User: The target is a SnoaL-like domain-containing protein from Hyphomicrobiales, and the binder is a 90-residue minibinder.

Target sequence: MSGLLRSRDPSIVDELWSDGFRLVGSEVGEMATSREQLVALFRKLFTRTVRYAFDFPIVEVDVDGNVAWLFAEGALLADDGEKSERLPYRLTAVFTFADERWRWRLFSGAEPAPSLEAP

Starting binder: GREVEWEIRVRSHSASLLFALLFIFARDKDGRTVYNKSVQLPDPIPPGEESAPVIIKVDDPDAEVRVNVISHAKGNGPPEYEVIIRRLNQ

Folding the sequences together gives this model.
């Protein structure tokens, strides 16, 4: 998935999509619950000047029967050709095993909020 | 920089066909990820056999490759497998 994002390869939709899949991104309103919405989401993303990739030094996976989940923590890399930024990022993903393969069921990405200094 | 190729195989010790989704990453000496890819093996692995190789290219000769596996096999208990990671000299 991350390599297809870096290269702006539209086949990322085919890697992620099966019936029942949902993507929740970190930006306001960034959600896809249909294949058409997922295509539109990546089309919009790929037209931006900035190119994105993930750097996840922490990756934990676990499996229980036909369900698996992944927690990844690190950064979203944003590169506009002149500079690169690292934005803190967490990914939670769920997979289901069906039709002799593991399929993405949920992609939930979030930027951690800064700590609040409150009495 | 200079690319290094790595070969990844999964050897099945399960009693039935083993299906595997691989999360492949490489980290530099500072612990930063310099490669990250998921690979659904196209064919299940029969008992006692190895998968076809997955070849990756890592643009950091000092990086180390790690693999997390999500696996499925019919039967009681967790699926049994071995991940074989080999650096190919280039």

What is the site like?

Expert: It centres on target strands bearing hydrophobic V61, L70, F95, F97 and W102, with charged residues such as E15, D55 and E100 around them. All structures and binding effects here are computed, not measured.

User: Call the best design so far the template. Suppose Q40Y+I70S is introduced into the starting binder. What happens?

Expert: Predicted binding weakens sharply, and no reliable pose emerges. Binder Q40 normally hydrogen-bonds to the backbone of target W102, while I70 nestles among target V61, V63, A68, F95 and W102. Small, polar serine probably cannot fill that patch, though tyrosine may also hurt.

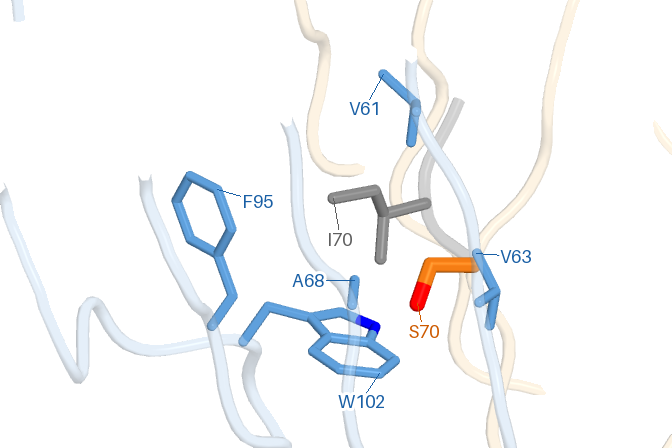
I70S near target V61, A68, F95 and W102, with the old side chain gray, the new one orange and target residues blue. Here and below, any dashes link polar atoms that lie close in one sampled model; the text counts only contacts that most of the models share.

User: If F23W+H72L is the only difference from the template, does binding stay the same?

Expert: No, it is predicted to decrease, with the pose uncertain. Binder F23 rests against target V61, L70 and F95, where tryptophan may be too large. Leucine cannot reproduce H72's hydrogen bond to target N66.

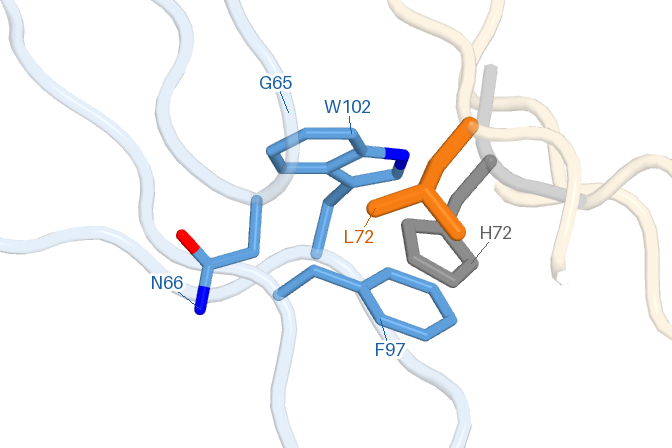
H72L near target G65, N66, F97 and W102.

User: What's the likely effect of F19P+L21V?

Expert: Likely a large loss, with no dependable pose. Binder F19 meets target F97 and E100, and L21 meets target F95 and W102. Proline may distort their shared strand, and valine has less reach.

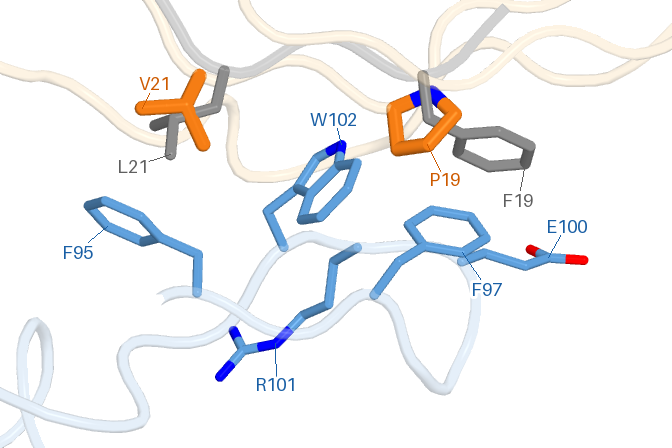
F19P+L21V near target F95, F97, E100 and W102.

User: Does L21K+S38Y enhance binding?

Expert: No, predicted binding falls steeply, and the placement is unresolved. Lysine would bring charge to the target's aromatic F95 and W102. Tyrosine adds bulk where binder S38 hydrogen-bonds to target E15 and the M1 backbone.

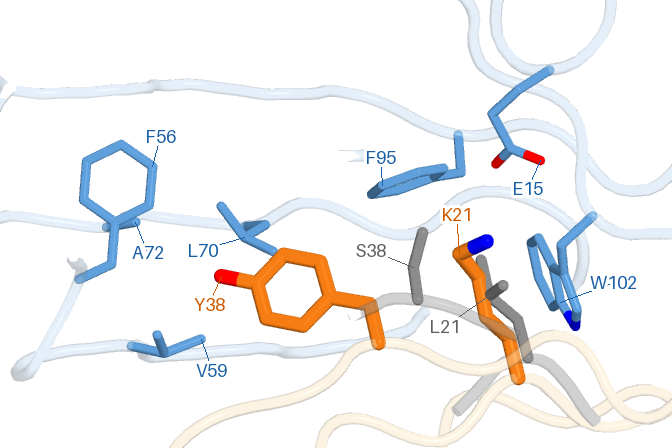
L21K+S38Y near target E15, F95 and W102.

User: Compare R32H+S71A with the template: which binds more tightly?

Expert: The variant, by prediction, so it becomes the template. Binder R32 sits near target R86, and mostly neutral histidine plausibly relieves that repulsion. Binder position 71 only grazes the target either way. Elsewhere, binder I70 gains a backbone hydrogen bond to target W102, H72 switches its bond from target N66 to the G65 backbone, and S38 loses its bond to target M1. Neither mutation is tested alone.

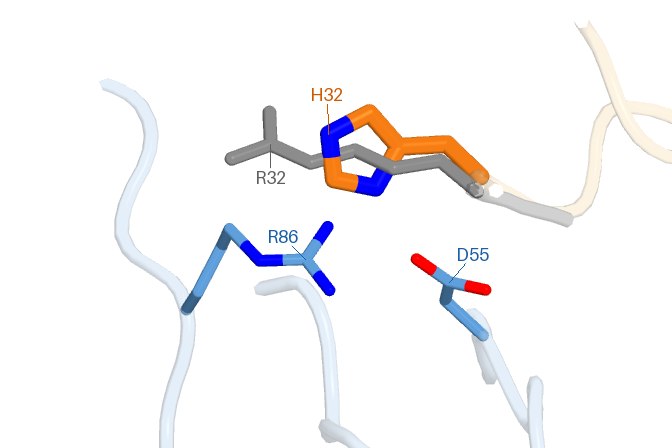
R32H near target D55 and R86.

User: Does I70F+H72I strengthen binding?

Expert: No, it is predicted to be much weaker, without a trustworthy pose. Phenylalanine may overcrowd the patch binder I70 fills, and isoleucine cannot make H72's bond to the target G65 backbone.

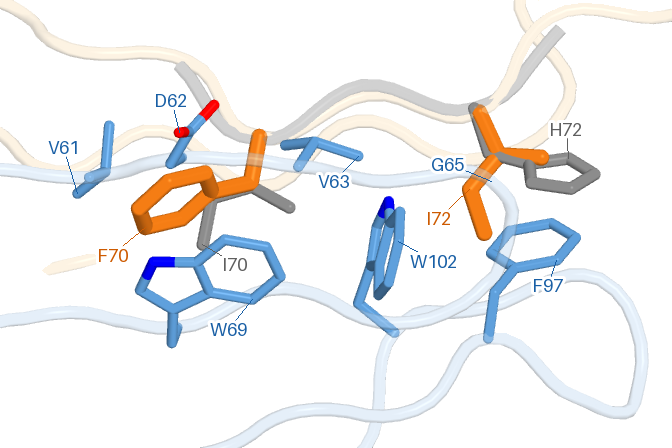
I70F+H72I laid onto the earlier design's pose, near target V61, G65, F97 and W102.

User: Suppose R27A+Q40W is introduced. What happens?

Expert: Binding probably weakens greatly, and the pose is unsettled. Alanine cannot keep binder R27's hydrogen bonds to the backbone of target F56 and P57. Tryptophan puts a bulky ring where Q40's amide meets target R101 and W102.

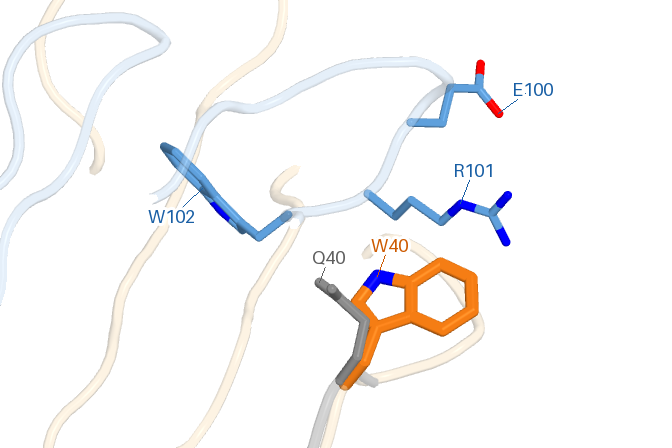
Q40W near target E100, R101 and W102.

User: With only T33R+H72R changed, does binding stay the same?

Expert: No, a large decrease is predicted, with no clear placement. Binder T33 hydrogen-bonds to target D55 through both side chain and backbone. Arginine could suit that charge, but its length may spoil the close fit, as it may in H72's place beside target F97 and W102.

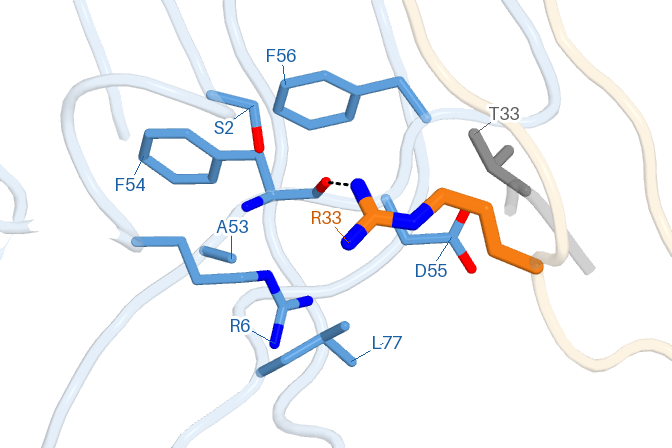
T33R near target F54, D55 and F56.

User: What's the likely effect of N36L+G77E?

Expert: Likely a gain, and both mutations join the template. Binder L36 keeps asparagine's contact with target S2 and also reaches F56, plausibly adding hydrophobic burial. Binder loop position 77 has no consistent target contact before or after, so its share is unclear. Binder F23 also picks up target W104, and H32 settles against target D55.

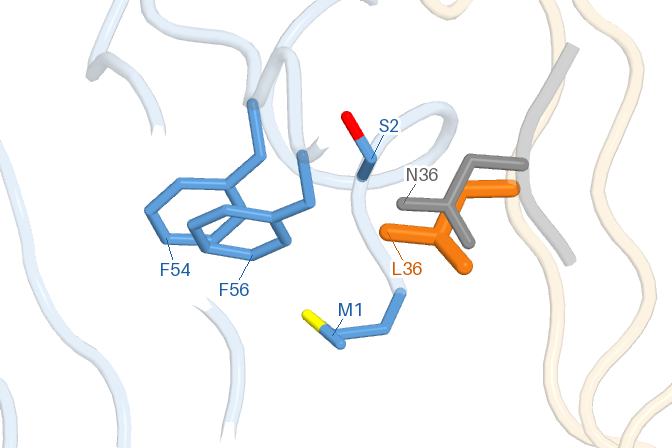
N36L near target M1, S2, F54 and F56.

User: Does H32Y+H72T enhance binding?

Expert: No, it is predicted to reduce it greatly. Binder Y32 touches target D55 and R86 but lacks histidine's hydrogen bond to D55. T72 still meets target F97 and W102 but loses the G65 bond, and binder I70's backbone bond to W102 goes too. New backbone bonds from binder L36 and S38 apparently do not compensate.

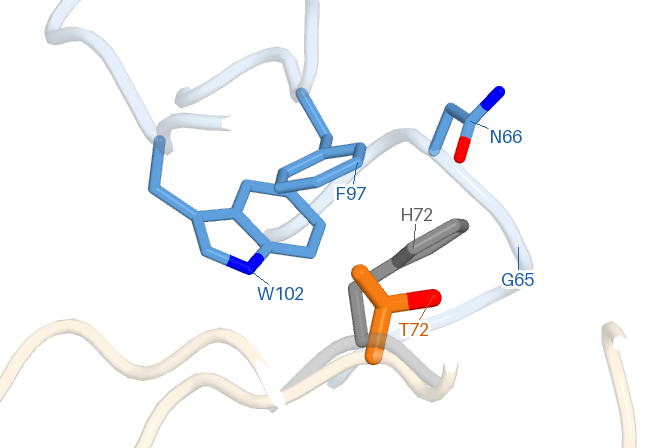
H72T near target G65, N66, F97 and W102.

User: Which binds more tightly, F23N+Q40F or the template?

Expert: The template, by a wide predicted margin, and the variant's pose is doubtful. Asparagine removes binder F23's ring from target L70, F95 and W104, while phenylalanine cannot make Q40's bond to the target W102 backbone.

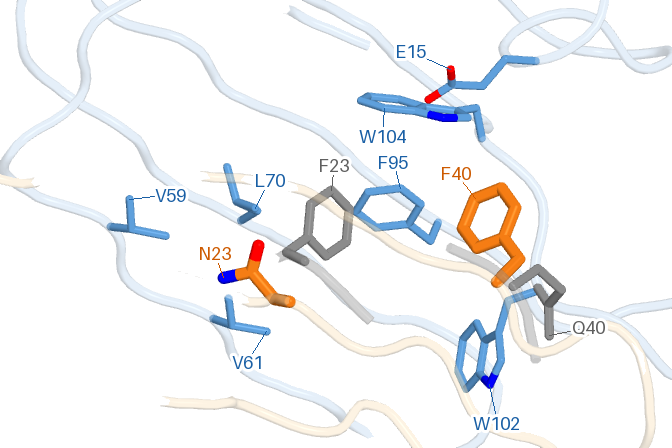
F23N+Q40F near target L70, F95, W102 and W104.

User: Does S38T+N68P strengthen binding?

Expert: Yes, in the model, and this becomes the template. The contacts explain little: binder T38 gives up serine's bond to target E15, and P68 touches target V61 as asparagine does. Binder F23 trades target W104 for V61, L36 loses target F56, and I70 loses its backbone bond to target W102. Proline may stiffen its loop, but that is conjecture.

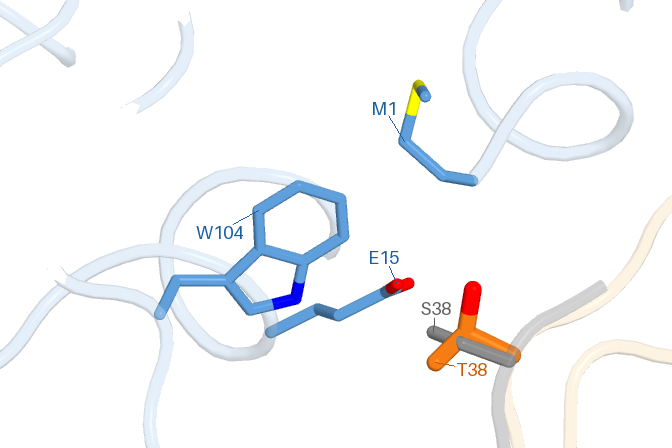
S38T near target M1, E15 and W104.

User: Suppose I70V+A71M is introduced. What happens?

Expert: Binding probably weakens. Binder V70 keeps target A68 and W102 and gains V63, but loses V61 and F95, suggesting it underfills the patch. M71 only brushes the target, like alanine. Binder H72 also loses its bond to target G65, and new contacts from binder F19 and L36 seem insufficient.

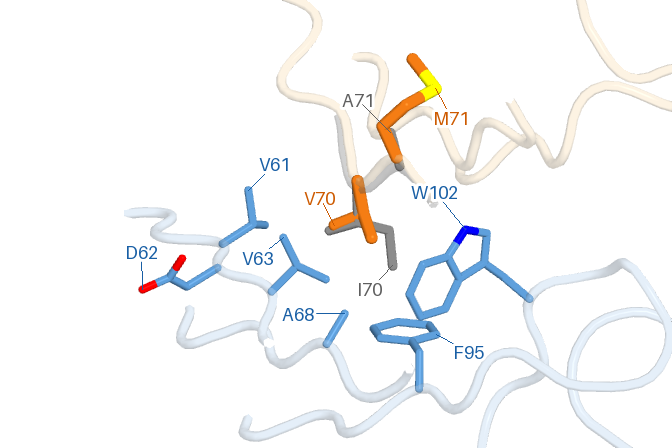
I70V+A71M near target V61, V63, A68, F95 and W102.

User: If F23H+Q40N is the only difference, does binding stay the same?

Expert: No, it is predicted to drop substantially. Binder H23 keeps target L70 and F95 but loses V61. The shorter N40 preserves the bond to target W102 but misses R101, so that bond alone seems not to be enough. Binder H32 also loosens from target D55, while T38 gains target W104.

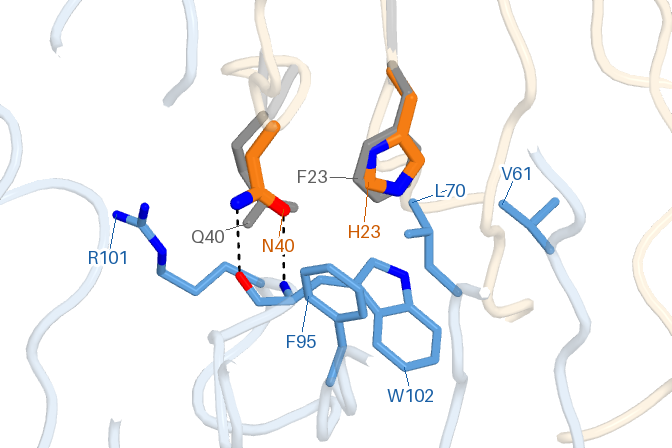
F23H+Q40N near target V61, L70, F95, R101 and W102.

User: What's the likely effect of F23T+Q40I?

Expert: Likely a large loss, with no convincing pose. Threonine probably covers too little of target V61, L70 and F95, and isoleucine lacks the amide binder Q40 offers the target W102 backbone.

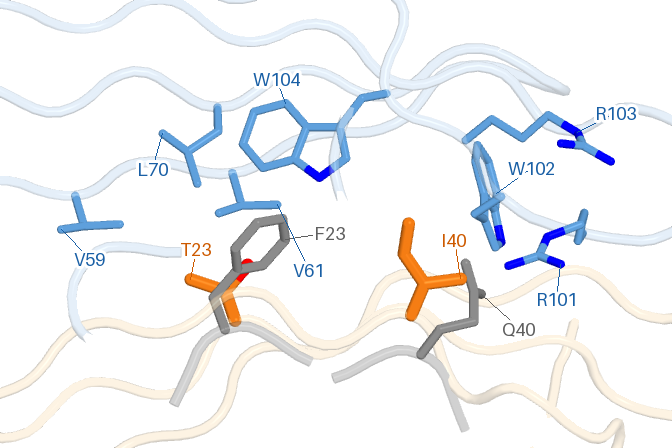
F23T+Q40I near target V61, L70, R101 and W102.

User: Does L21M+P68G enhance binding?

Expert: No, predicted binding is far poorer and the pose uncertain. Methionine is hydrophobic but may fit target F95 and W102 less snugly than binder L21. Glycine removes P68's ring from target V61 and may loosen the loop.

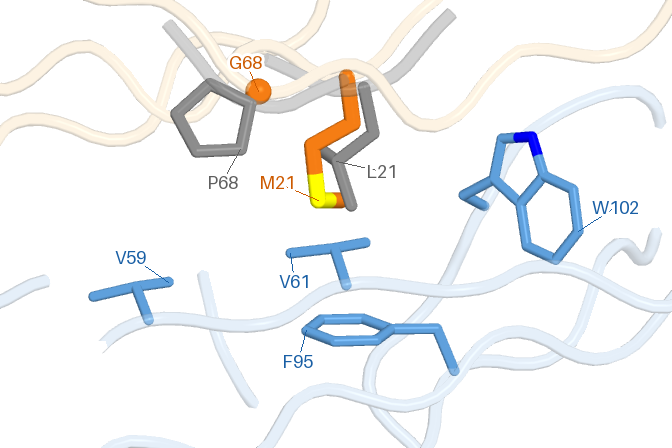
L21M+P68G near target V59, V61, F95 and W102.

User: Compare R27K+L36F with the template: which binds more tightly?

Expert: The template is predicted to. Binder K27 keeps the bond to the target F56 backbone but loses arginine's hold on P57, and H32 loosens from target D55. Binder F36 keeps target S2 and adds F56 contact and a backbone bond with G3, apparently too little to compensate.

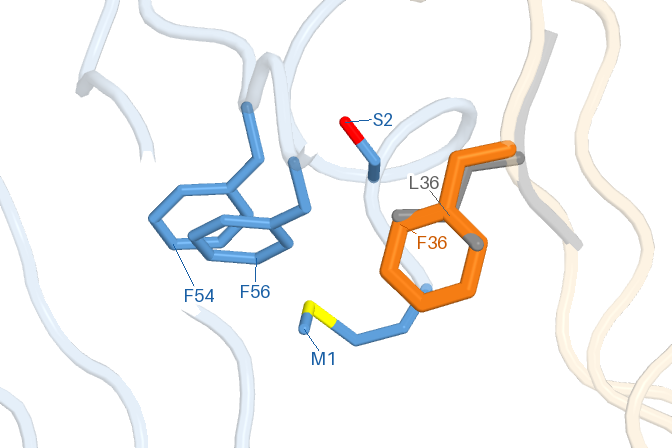
L36F near target M1, S2, F54 and F56.

User: Which design is best overall, and what does this target want?

Expert: The template carrying R32H+N36L+S38T+N68P+S71A+G77E, which is predicted to bind far better than the start, with a confidently modelled interface.

Final binder: GREVEWEIRVRSHSASLLFALLFIFARDKDGHTVYLKTVQLPDPIPPGEESAPVIIKVDDPDAEVRVPVIAHAKGNEPPEYEVIIRRLNQ

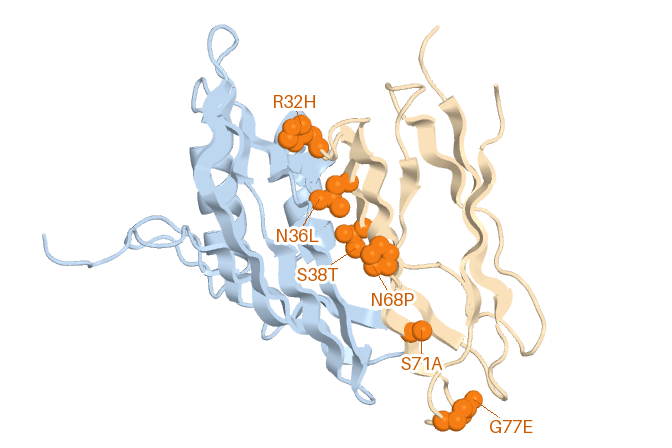
The final complex, with the target pale blue, the binder pale orange and side chains that differ from the start as orange spheres.

Every step pairs mutations, so individual preferences are inferences. The predictions favor a closely fitted hydrophobic core of binder F19, L21, F23 and I70 against target V61, A68, L70, F95, F97 and W102, with binder F25 against target V59.

Around it, they favor polar side chains of the right reach: binder R27 for the target F56 and P57 backbone, H32 and T33 for target D55, Q40 for the target W102 backbone, and H72 for target G65 and N66. Binder K74 adds a salt bridge with target E100. The favored design also has leucine at binder position 36 and proline at 68.

The predictions argue against resizing the core side chains or making them polar, replacing binder Q40 or H72, shortening R27, and probably placing positive charge near target R86.